# Reading an antibody interface with pyridoxamine 5'-phosphate oxidase

The starting design was a 223-residue antibody Fv, set with its heavy chain against a helix of the target and its light chain across neighboring loops and strands. The target was pyridoxamine 5'-phosphate oxidase from Leeia, possibly a single domain of it. All structures and binding outcomes here came from computation, not from experiment.

Target sequence: MLIPADDIHRVLRQARKAALATHSARHPGFPHASWLPLCVAAAGDPLLLLSQLAEHTQNLQANPQASLLLTADDHLPATEQRRLTLLGSLTPVELEPEEQARYLRLQPDAAQFLALGDFRFYRMQVAHARLIAGFGRMGWQTGAQAAGLPWDARQEHAVLAQLDHPAVLGIDPYGLDYDNAGQRSRHEWPHATSEMTSLLAQARLWCDAH

Starting design: VH: QVQLQESGAEVMKPGASVKISCKATGYNFAEYFIEWMKQRPGGGLEYIGEIFPLLGMLYYNEKFKGKATFTADTSSNTAYMQLSSLTSEDSAVYYCARSDGAFEYWGQGTTLTVSS VL: DIELTQSPATLSVTPGDSVSLSCRASQSVSVRLHWYQQKSHEPPRLLIKYVYQLESGIPSRFSGSGSGTDFTLSINSVETEDFGMYFCGQTRYRPITFGGGTKLEIK

The predicted pose of the binder on its target:
């Protein structure tokens, strides 16, 4: 079954951590599993902040092919939670200033690791995605068809600046991330859109209610 | 219907400055990015940068920092690009475009000729 | 800066032929790759955005494919109005960049 990209990105944008699988260079033939914070770029790409000294980073330097396993719906029983596997190439990237600022709003603990100097951002170019949703929904999506609605960090910045709400951390085509008493929470839009004016209107309705 | 109308052709001397306008109709001007491009004769397109008129958010391609300056007047729905210290290398057609993810709507172009 | 390399530089065809134009990016731009047509003395016109999405008013003989670094614009059964320049452009990274173009000309 082919899963719509919107379903993939609703799960991806909710996730805050992922299991990363890399090809072990130290033990050839074995996968290497790591547990890491995950952030999603405004454009929808998975981002990791990795130490250049870490085993998984050395593995990626030898072979950039990797997978990420992540979950959504933490409030539900594990058997009902949506699970997403992403396969792709995970390679270093220099983030634009708006994207780095976004990363730190969503992952504020990362500031201490950036100060250390041996950390670099890595971005996955997703080639394949597998979604397992509750009630027997499961399937794959491949290539460009796995891409979400178009968005970028400068569009997000323009919407956030117009909104001017201290609790809002991020806005994307699928939802809004906000600070809820020191914890990051997420509100999903009923209808996904990449139109800046529609996103601003939905965000204002949320802000008026909160 | 979205439409971008640029100012007319300009003939300028080296060292002068010129201001090209881009008047928008058919949409809420202040709430969309305006992009600026340069195209030299027989050449490809070069991106100069962008402005978000409502907030004055700017981006300049490093190649054009100090050469190009963007402004916008939301009361007249007009974006402006000023080019300073003109040389013959600035002779080109200049386009504005409205962006909503790609460059969906383009002005007709403004031809700039810099000659002594 | 992301370099976009278009090939061939010139493509000479007879009306009715089917053609493919290539655009290769120096690094992945995901699906943020767009195709523009430019005829003499006219501004560029957006044909296809986000690799696949045909713009309103553009004939269905135009289509796009690819992702990441390799992209193709296809024209099924070229018509006389299709001759001109074709540019790819990427909007994933700033500065936004364009390919050098492919000239589609009558044989």
């Amino acid at each position: 079954m082919l899963i719509p990209a919107d379903d993939i990105h609703r799960v991806l944008r909710q996730a805050r951590k992922a299991a990363l699988a890399t090809h072990s260079a130290r033990h050839p033939g074995f996968p290497h599993a790591s547990w890491l914070p995950l952030c999603v770029a405004a454009a929808g790409d998975p981002l990791l902040l990795l130490s250049q000294l870490a085993e998984h980073t050395q593995n990626l330097q030898a072979n950039p092919q990797a997978s990420l396993l992540l979950t959504a719906d933490d409030h539900l029983p594990a058997t009902e939670q949506r699970r997403l596997t992403l396969l792709g190439s995970l390679t270093p990237v220099e983030l634009e200033p708006e994207e780095q600022a976004r990363y730190l709003r969503l992952q504020p603990d990362a500031a201490q690791f950036l100060a250390l100097g041996d950390f670099r951002f890595y971005r996955m170019q997703v080639a394949h995605a597998r979604l397992i949703a509750g009630f027997g929904r499961m399937g794959w999506q491949t290539g460009a068809q796995a891409a979400g609605l178009p968005w970028d960090a400068r569009q997000e910045h323009a919407v956030l600046a117009q909104l001017d709400h201290p609790a809002v951390l991020g806005i994307d085509p699928y939802g809004l991330d906000y600070d809820n008493a020191g914890q990051r929470s997420r509100h999903e839009w009923p209808h996904a859109t990449s139109e800046m004016t529609s996103l601003l209107a939905q965000a204002r309705l949320w802000c008026d209610a909160h | 219907q979205v439409q971008l109308q640029e100012s007319g052709a300009e003939v300028m001397k080296p060292g002068a400055s010129v201001k090209i306008s881009c008047k928008a109709t058919g949409y809420n001007f202040a709430e969309y990015f305006i992009e600026w491009m340069k195209q030299r004769p027989g050449g490809g397109l070069e991106y100069i940068g962008e402005i978000f008129p409502l907030l004055g958010m700017l981006y300049y391609n490093e190649k054009f920092k100090g050469k190009a300056t963007f402004t916008a007047d939301t009361s007249s729905n007009t974006a402006y690009m000023q080019l300073s210290s003109l040389t013959s290398e600035d002779s080109a057609v200049y386009y504005c475009a409205r962006s909503d993810g790609a460059f969906e709507y383009w002005g007709q172009g403004t031809t700039l000729t810099v000659s002594s | 800066d992301i370099e976009l390399t278009q090939s061939p530089a010139t493509l000479s065809v007879t009306p009715g032929d089917s053609v493919s134009l290539s655009c290769r990016a120096s690094q992945s731009v995901s699906v943020r790759l767009h195709w523009y047509q430019q005829k003499s003395h006219e501004p560029p016109r957006l044909l296809i955005k986000y690799v696949y999405q045909l713009e309103s008013g553009i004939p269905s003989r135009f289509s796009g494919s690819g992702s990441g670094t390799d992209f193709t614009l296809s024209i099924n059964s070229v018509e006389t109005e299709d001759f001109g320049m074709y540019f790819c452009g990427q909007t994933r990274y700033r500065p936004i960049t364009f390919g050098g173009g492919t000239k589609l000309e009558i044989k």

Numbering runs sequentially along each chain rather than by an antibody scheme. Heavy-chain F33, F52, L54, L55 and M57 lay along the target helix from R154 to Q162, and heavy-chain E50 formed a salt bridge with target R154. Light-chain R32 and Y50 met the target loop around P150, while light-chain R92 and R94 paired with target D45 and D152, respectively. Each mutant was built on, and compared with, the best design up to that point, called the parent sequence.

## 1. Heavy-chain L54->A and M57->F

The mutant carrying heavy-chain L54->A and M57->F was predicted to be a far weaker binder than the parent sequence. In CDR-H2, L54 had rested against target Q162, and M57 against target H157 and A158. The mutant could not be placed reliably on the target. Alanine removes most of leucine's nonpolar surface, and phenylalanine replaces a flexible chain with a rigid ring, so either could have spoiled the fit.

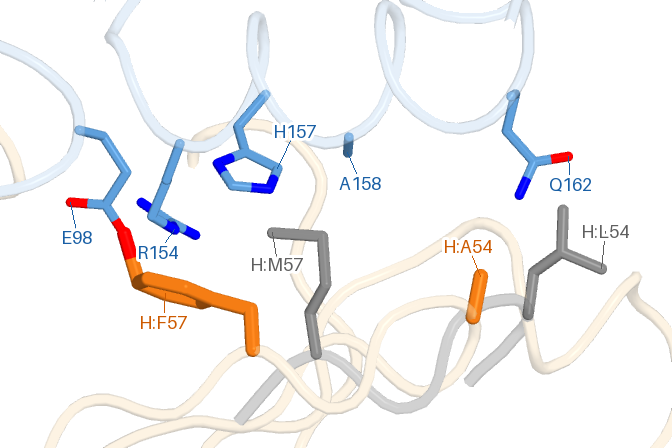
Heavy-chain L54->A and M57->F near target H157, A158 and Q162, with old side chains in gray, new ones in orange and target residues in blue. Each close-up shows one of several predicted models, with close polar atoms joined by dashes; the discussion ignores those that don't recur across predictions.

## 2. Heavy-chain L58->Y and light-chain Y52->H

For heavy-chain L58->Y with light-chain Y52->H, the predicted binding verdict was unfavorable. The leucine in CDR-H2 had only grazed target R154, and the tyrosine in CDR-L2 had brushed target A144 and Q145. Neither replacement kept a consistent contact. Salt bridges appeared from heavy-chain E35 to target R154 and from light-chain R94 to target E98, so the contacts did not readily explain the decline.

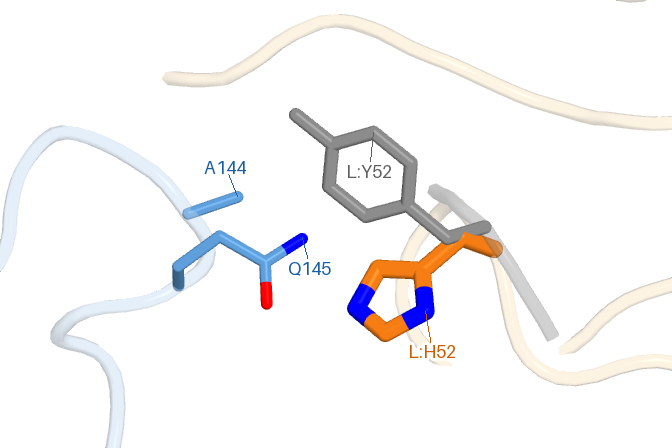
Light-chain Y52->H beside target A144 and Q145.

## 3. Heavy-chain M57->N and D100->N

With heavy-chain M57->N and D100->N, modelled target engagement fell far below that of the parent sequence, and no dependable pose emerged. D100 in CDR-H3 had sat near the like charge of target E195, so neutralizing it might have seemed helpful. However, position 57 also traded its nonpolar contact with target H157 and A158 for a short polar side chain. Both mutants that replaced M57 fared badly, but neither isolated it.

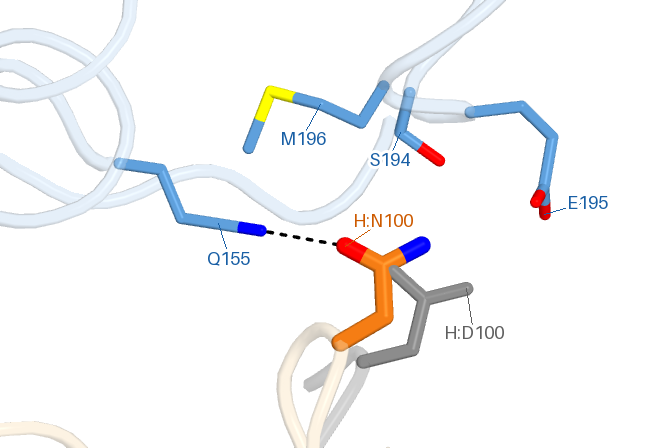
Heavy-chain D100->N near target Q155, S194, E195 and M196.

## 4. Heavy-chain L58->A

The heavy-chain L58->A variant was expected to bind far more weakly than the parent sequence. It had no trustworthy placement, although the leucine had made only glancing contact with target R154. So small a contact did not explain so large a loss. The leucine may have supported the shape of CDR-H2, which would also fit the decline seen in the mutant with tyrosine here.

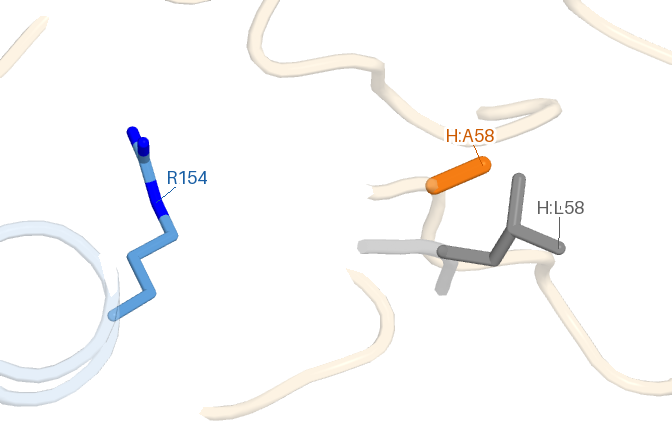
Heavy-chain L58->A beside target R154.

## 5. Heavy-chain L55->T and light-chain R32->F

Looking at heavy-chain L55->T with light-chain R32->F, the computed binding verdict was favorable. In CDR-H2, leucine had leaned on target A158, whereas threonine lay against target H157 and hydrogen-bonded to it. In CDR-L1, phenylalanine gave up arginine's hydrogen bond to the target W151 backbone, kept the contacts with P150 and W151, and reached target A43. An aromatic ring plausibly suited that nonpolar patch.

The pose also shifted. Heavy-chain E35 gained a salt bridge with target R154, and heavy-chain E31 met target Q162. Heavy-chain F33 lost target A158 and M196, and heavy-chain F52 lost target Q162. The credit could not be divided, and both substitutions entered the parent sequence.

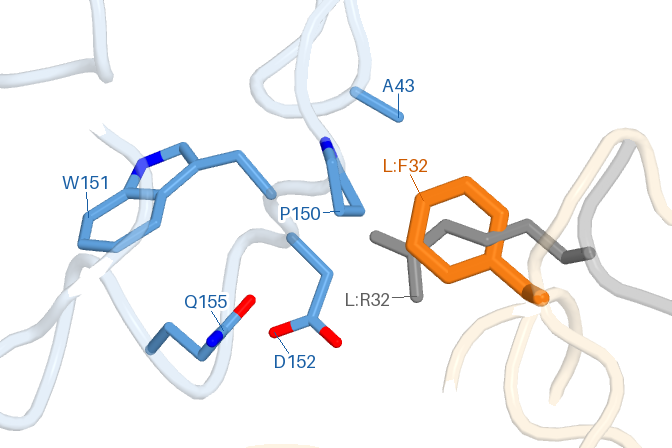
Light-chain R32->F among target A43, P150 and W151.

## 6. Heavy-chain F33->K

The predicted effect of heavy-chain F33->K was a steep drop in target engagement relative to the parent sequence. The phenylalanine in CDR-H1 had lain against target R154, and with lysine no convincing complex was found. An aromatic face can support an arginine side chain, whereas lysine offers no ring and would bring another positive charge close to it.

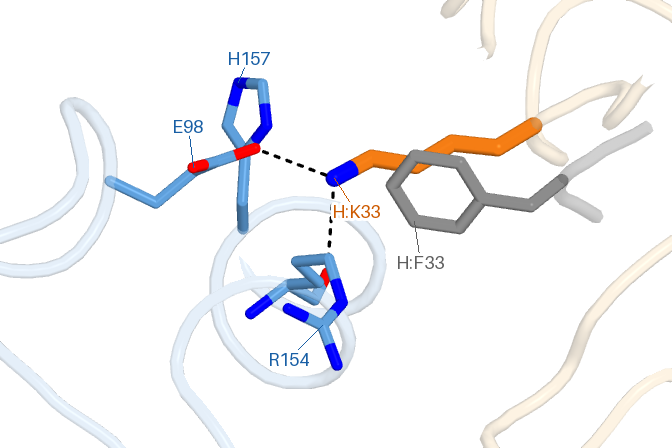
Heavy-chain F33->K near target E98, R154 and H157.

## 7. Heavy-chain F33->H and F52->I

The mutant with heavy-chain F33->H and F52->I was modelled as a much weaker binder than the parent sequence, with its position on the target uncertain. F33 had covered target R154, and F52 had covered target H157 and A158. Histidine is smaller and more polar, and isoleucine is branched rather than flat. Either may have matched the helix surface poorly.

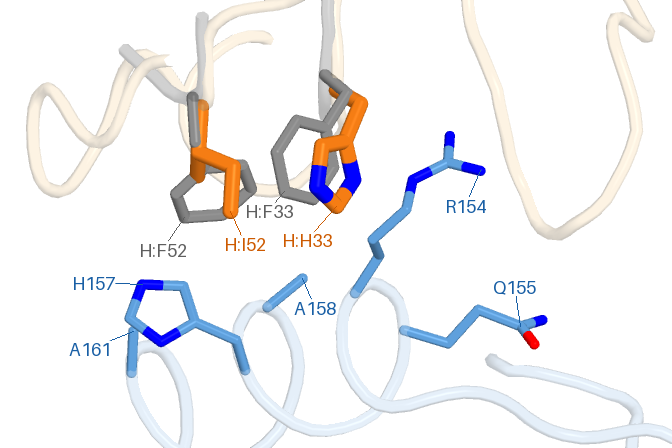
Heavy-chain F33->H and F52->I along target R154, H157 and A158.

## 8. Heavy-chain F33->E

For heavy-chain F33->E, the predicted verdict on binding was strongly unfavorable. Glutamate could in principle have paired with target R154, which the phenylalanine had touched, but no reliable pose resulted. Heavy-chain E35 and E50 already supplied negative charge there. Since both charges fared badly at position 33, loss of the ring was the simpler inference.

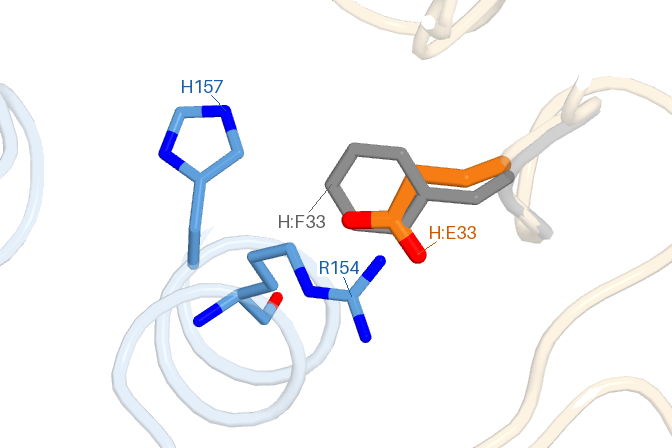
Heavy-chain F33->E near target R154 and H157.

## 9. Heavy-chain F33->Y and F52->Y

With heavy-chain F33->Y and F52->Y, computed target engagement improved on the parent sequence. Y33 stayed against target R154 and added a hydrogen bond to its backbone. Y52 stayed against target H157 and A158, and hydrogen-bonded to the A158 backbone and to Q162. Elsewhere, light-chain S67 gained contact with target A144, and heavy-chain M57 lost target E98.

Tyrosine probably suited this helix because it kept the ring while offering a hydroxyl to nearby polar groups. Both substitutions were carried forward, their separate contributions unknown.

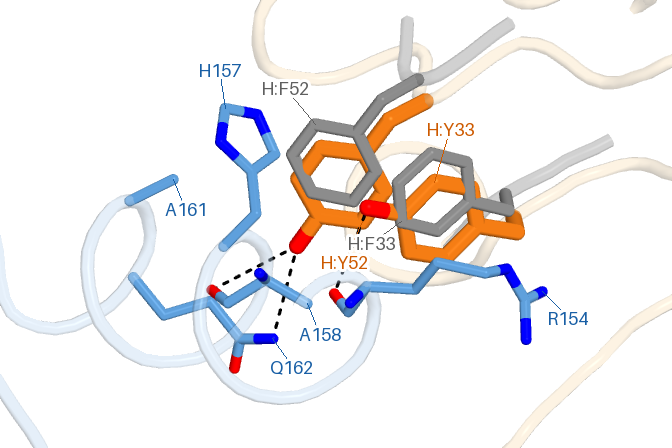
Heavy-chain F33->Y and F52->Y along target R154, H157, A158 and Q162.

## 10. Heavy-chain E50->Y and light-chain Y50->I

The variant combining heavy-chain E50->Y and light-chain Y50->I was predicted to bind more weakly than the parent sequence. The new tyrosine in CDR-H2 touched target R154 and hydrogen-bonded to target E98, but the glutamate's salt bridge with R154 was gone. In CDR-L2, isoleucine did not maintain the old contact with target P150.

Heavy-chain Y33 and M57 gained contacts around target E98, while heavy-chain Y52 lost its hydrogen bonds to target A158 and Q162. The new contacts apparently did not repay these losses, though neither substitution could be blamed alone.

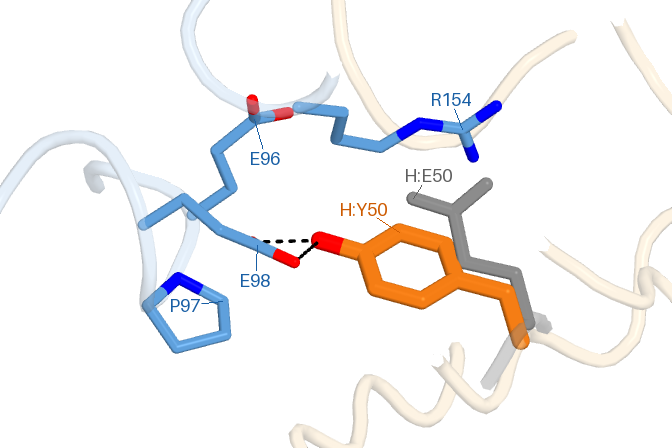
Heavy-chain E50->Y near target E98 and R154, with the old binder laid onto the new pose.

## 11. Light-chain S28->N

Looking at light-chain S28->N, the modelled binding verdict was neutral. The serine in CDR-L1 had by then only skimmed target Q125, and the larger asparagine settled against it. The fuller contact seemed to matter little, and the parent sequence kept serine.

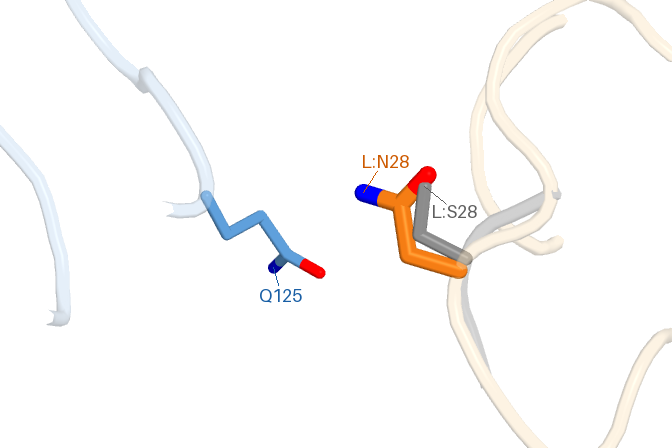
Light-chain S28->N beside target Q125.

## 12. Heavy-chain Y33->V

Heavy-chain Y33->V sharply reduced predicted target engagement relative to the parent sequence and left no credible pose. Valine could offer neither tyrosine's broad contact with target R154 nor its hydrogen bond to that residue's backbone. Phenylalanine had served without a hydroxyl, so the likely requirement was a large aromatic ring rather than nonpolar character alone.

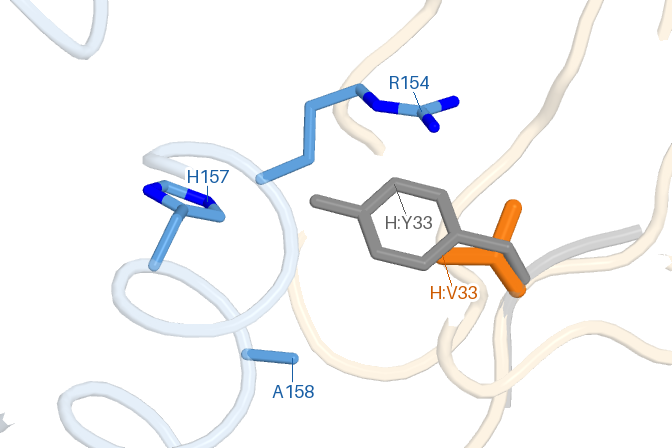
Heavy-chain Y33->V near target R154, H157 and A158.

## 13. Heavy-chain L54->Q

The heavy-chain L54->Q mutant was computed to be a weaker binder than the parent sequence. Leucine had spanned target A161 and Q162. Glutamine kept A161 and hydrogen-bonded to its backbone, but lost Q162. Nonpolar coverage seemed to be worth more here than the new bond, which may have gained little over bonding to water.

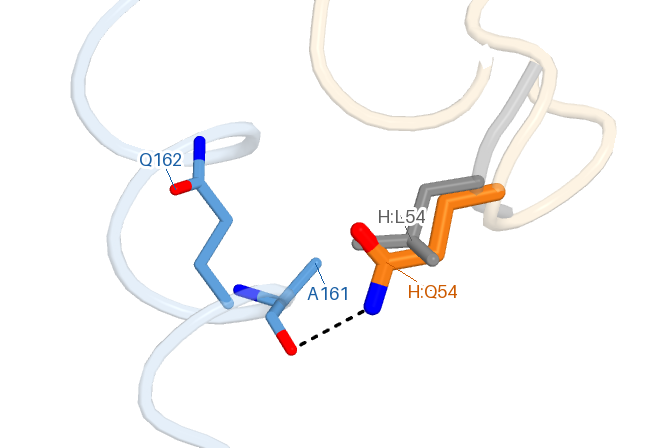
Heavy-chain L54->Q beside target A161 and Q162.

## 14. Heavy-chain D100->Y

For heavy-chain D100->Y, the predicted binding verdict was favorable. The aspartate in CDR-H3 had touched only target M196. Tyrosine reached target Q155 and V159 as well, and hydrogen-bonded to the target S194 backbone. Heavy-chain Y32 also met target M196, while light-chain S67 lost target A144.

The ring probably filled a partly nonpolar space between the helices, and removing a negative charge near target E195 may have helped. This substitution joined the parent sequence.

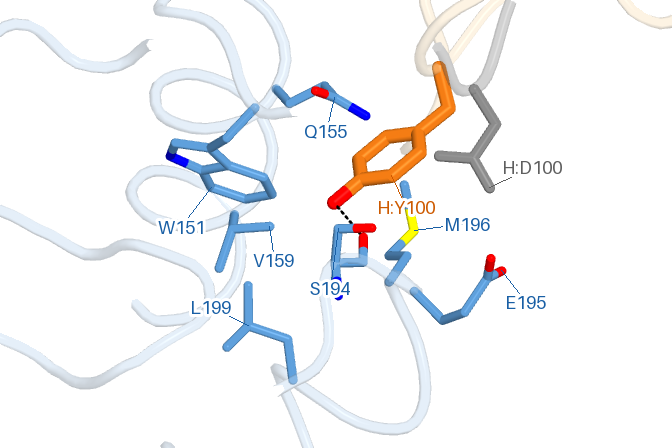
Heavy-chain D100->Y among target Q155, V159, S194 and M196.

## 15. Heavy-chain E35->Y and L54->S

With heavy-chain E35->Y and L54->S, expected target engagement was lower than for the parent sequence. In CDR-H1, the salt bridge to target R154 gave way to a marginal tyrosine contact. Serine hardly reached target A161, where leucine had covered both A161 and Q162.

Heavy-chain E50 also lost its salt bridge with target R154 and came near the like charge of target E98, and heavy-chain Y33 lost its hydrogen bond to the R154 backbone. A new backbone hydrogen bond from light-chain T91 to target R154 apparently did not compensate. Either substitution may have contributed.

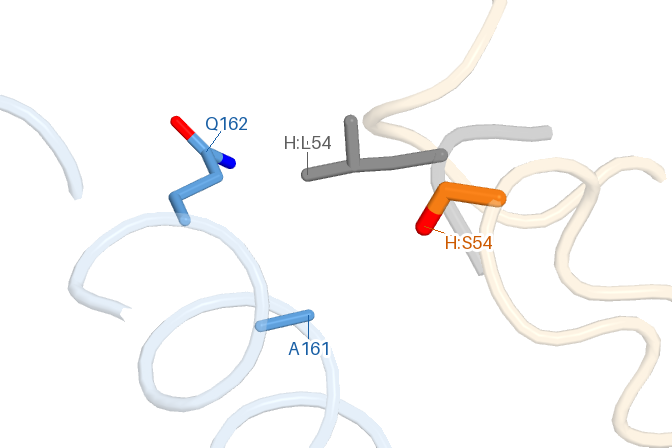
Heavy-chain L54->S beside target A161 and Q162.

## 16. Heavy-chain E50->D and Y100->F

The variant with heavy-chain E50->D and Y100->F was predicted to bind about as well as the parent sequence. The shorter aspartate kept the salt bridge with target R154 but lost the close packing. Phenylalanine gave up the hydrogen bond to target S194, retained target Q155, V159 and M196, and added W151 and A158. The charge and the ring therefore seemed to be the key features, although opposing effects could have cancelled. Neither substitution was kept.

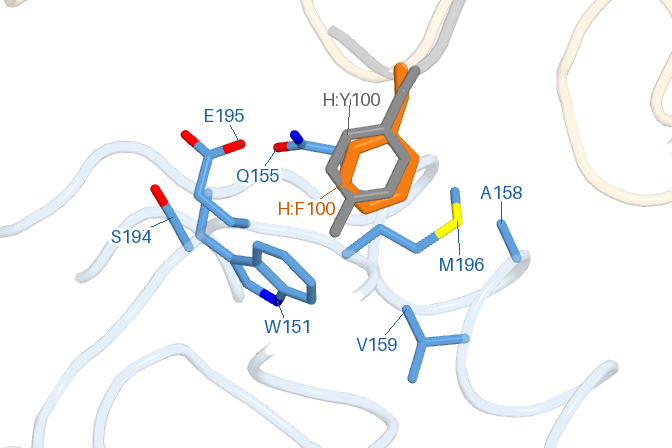
Heavy-chain Y100->F among target W151, Q155, A158, V159 and M196.

## The final design and what the target favored

The best design was mutant 14, carrying heavy-chain F33->Y, F52->Y, L55->T and D100->Y with light-chain R32->F. It was predicted to bind far better than the starting design, with a confidently modelled interface.

Final design: VH: QVQLQESGAEVMKPGASVKISCKATGYNFAEYYIEWMKQRPGGGLEYIGEIYPLTGMLYYNEKFKGKATFTADTSSNTAYMQLSSLTSEDSAVYYCARSYGAFEYWGQGTTLTVSS VL: DIELTQSPATLSVTPGDSVSLSCRASQSVSVFLHWYQQKSHEPPRLLIKYVYQLESGIPSRFSGSGSGTDFTLSINSVETEDFGMYFCGQTRYRPITFGGGTKLEIK

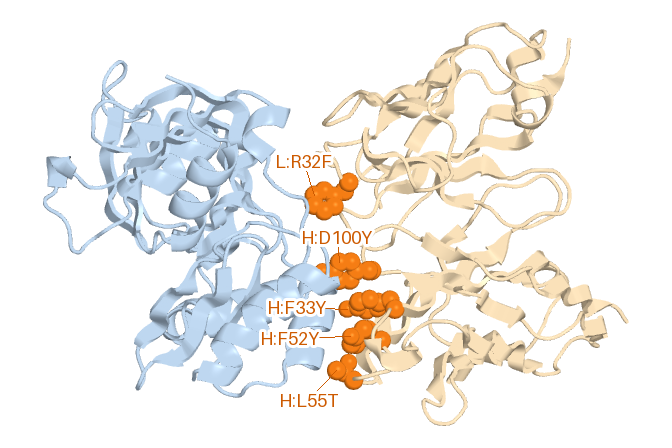
The final complex, with the target in pale blue, the binder in pale orange and the side chains that differ from the start as orange spheres.

The predictions favored an interface centered on target R154, with a large aromatic ring at heavy-chain 33 and acidic side chains at heavy-chain 35 and 50. Along the same helix, they favored heavy-chain Y52 at target A158 and Q162, T55 and M57 at target H157, and L54 at target A161 and Q162. They also favored an aromatic ring at heavy-chain 100, against target Q155, V159 and M196, and one at light-chain 32, against target P150 and W151. Only heavy-chain 33, 54, 58 and 100 and light-chain 28 were varied alone, so the other preferences were less certain.

The predictions argued against charged or small residues at heavy-chain 33, against replacing the acids around target R154 with tyrosine, and against polar or shorter side chains at heavy-chain 54. They also argued against trimming heavy-chain L58, however little of the target it touched.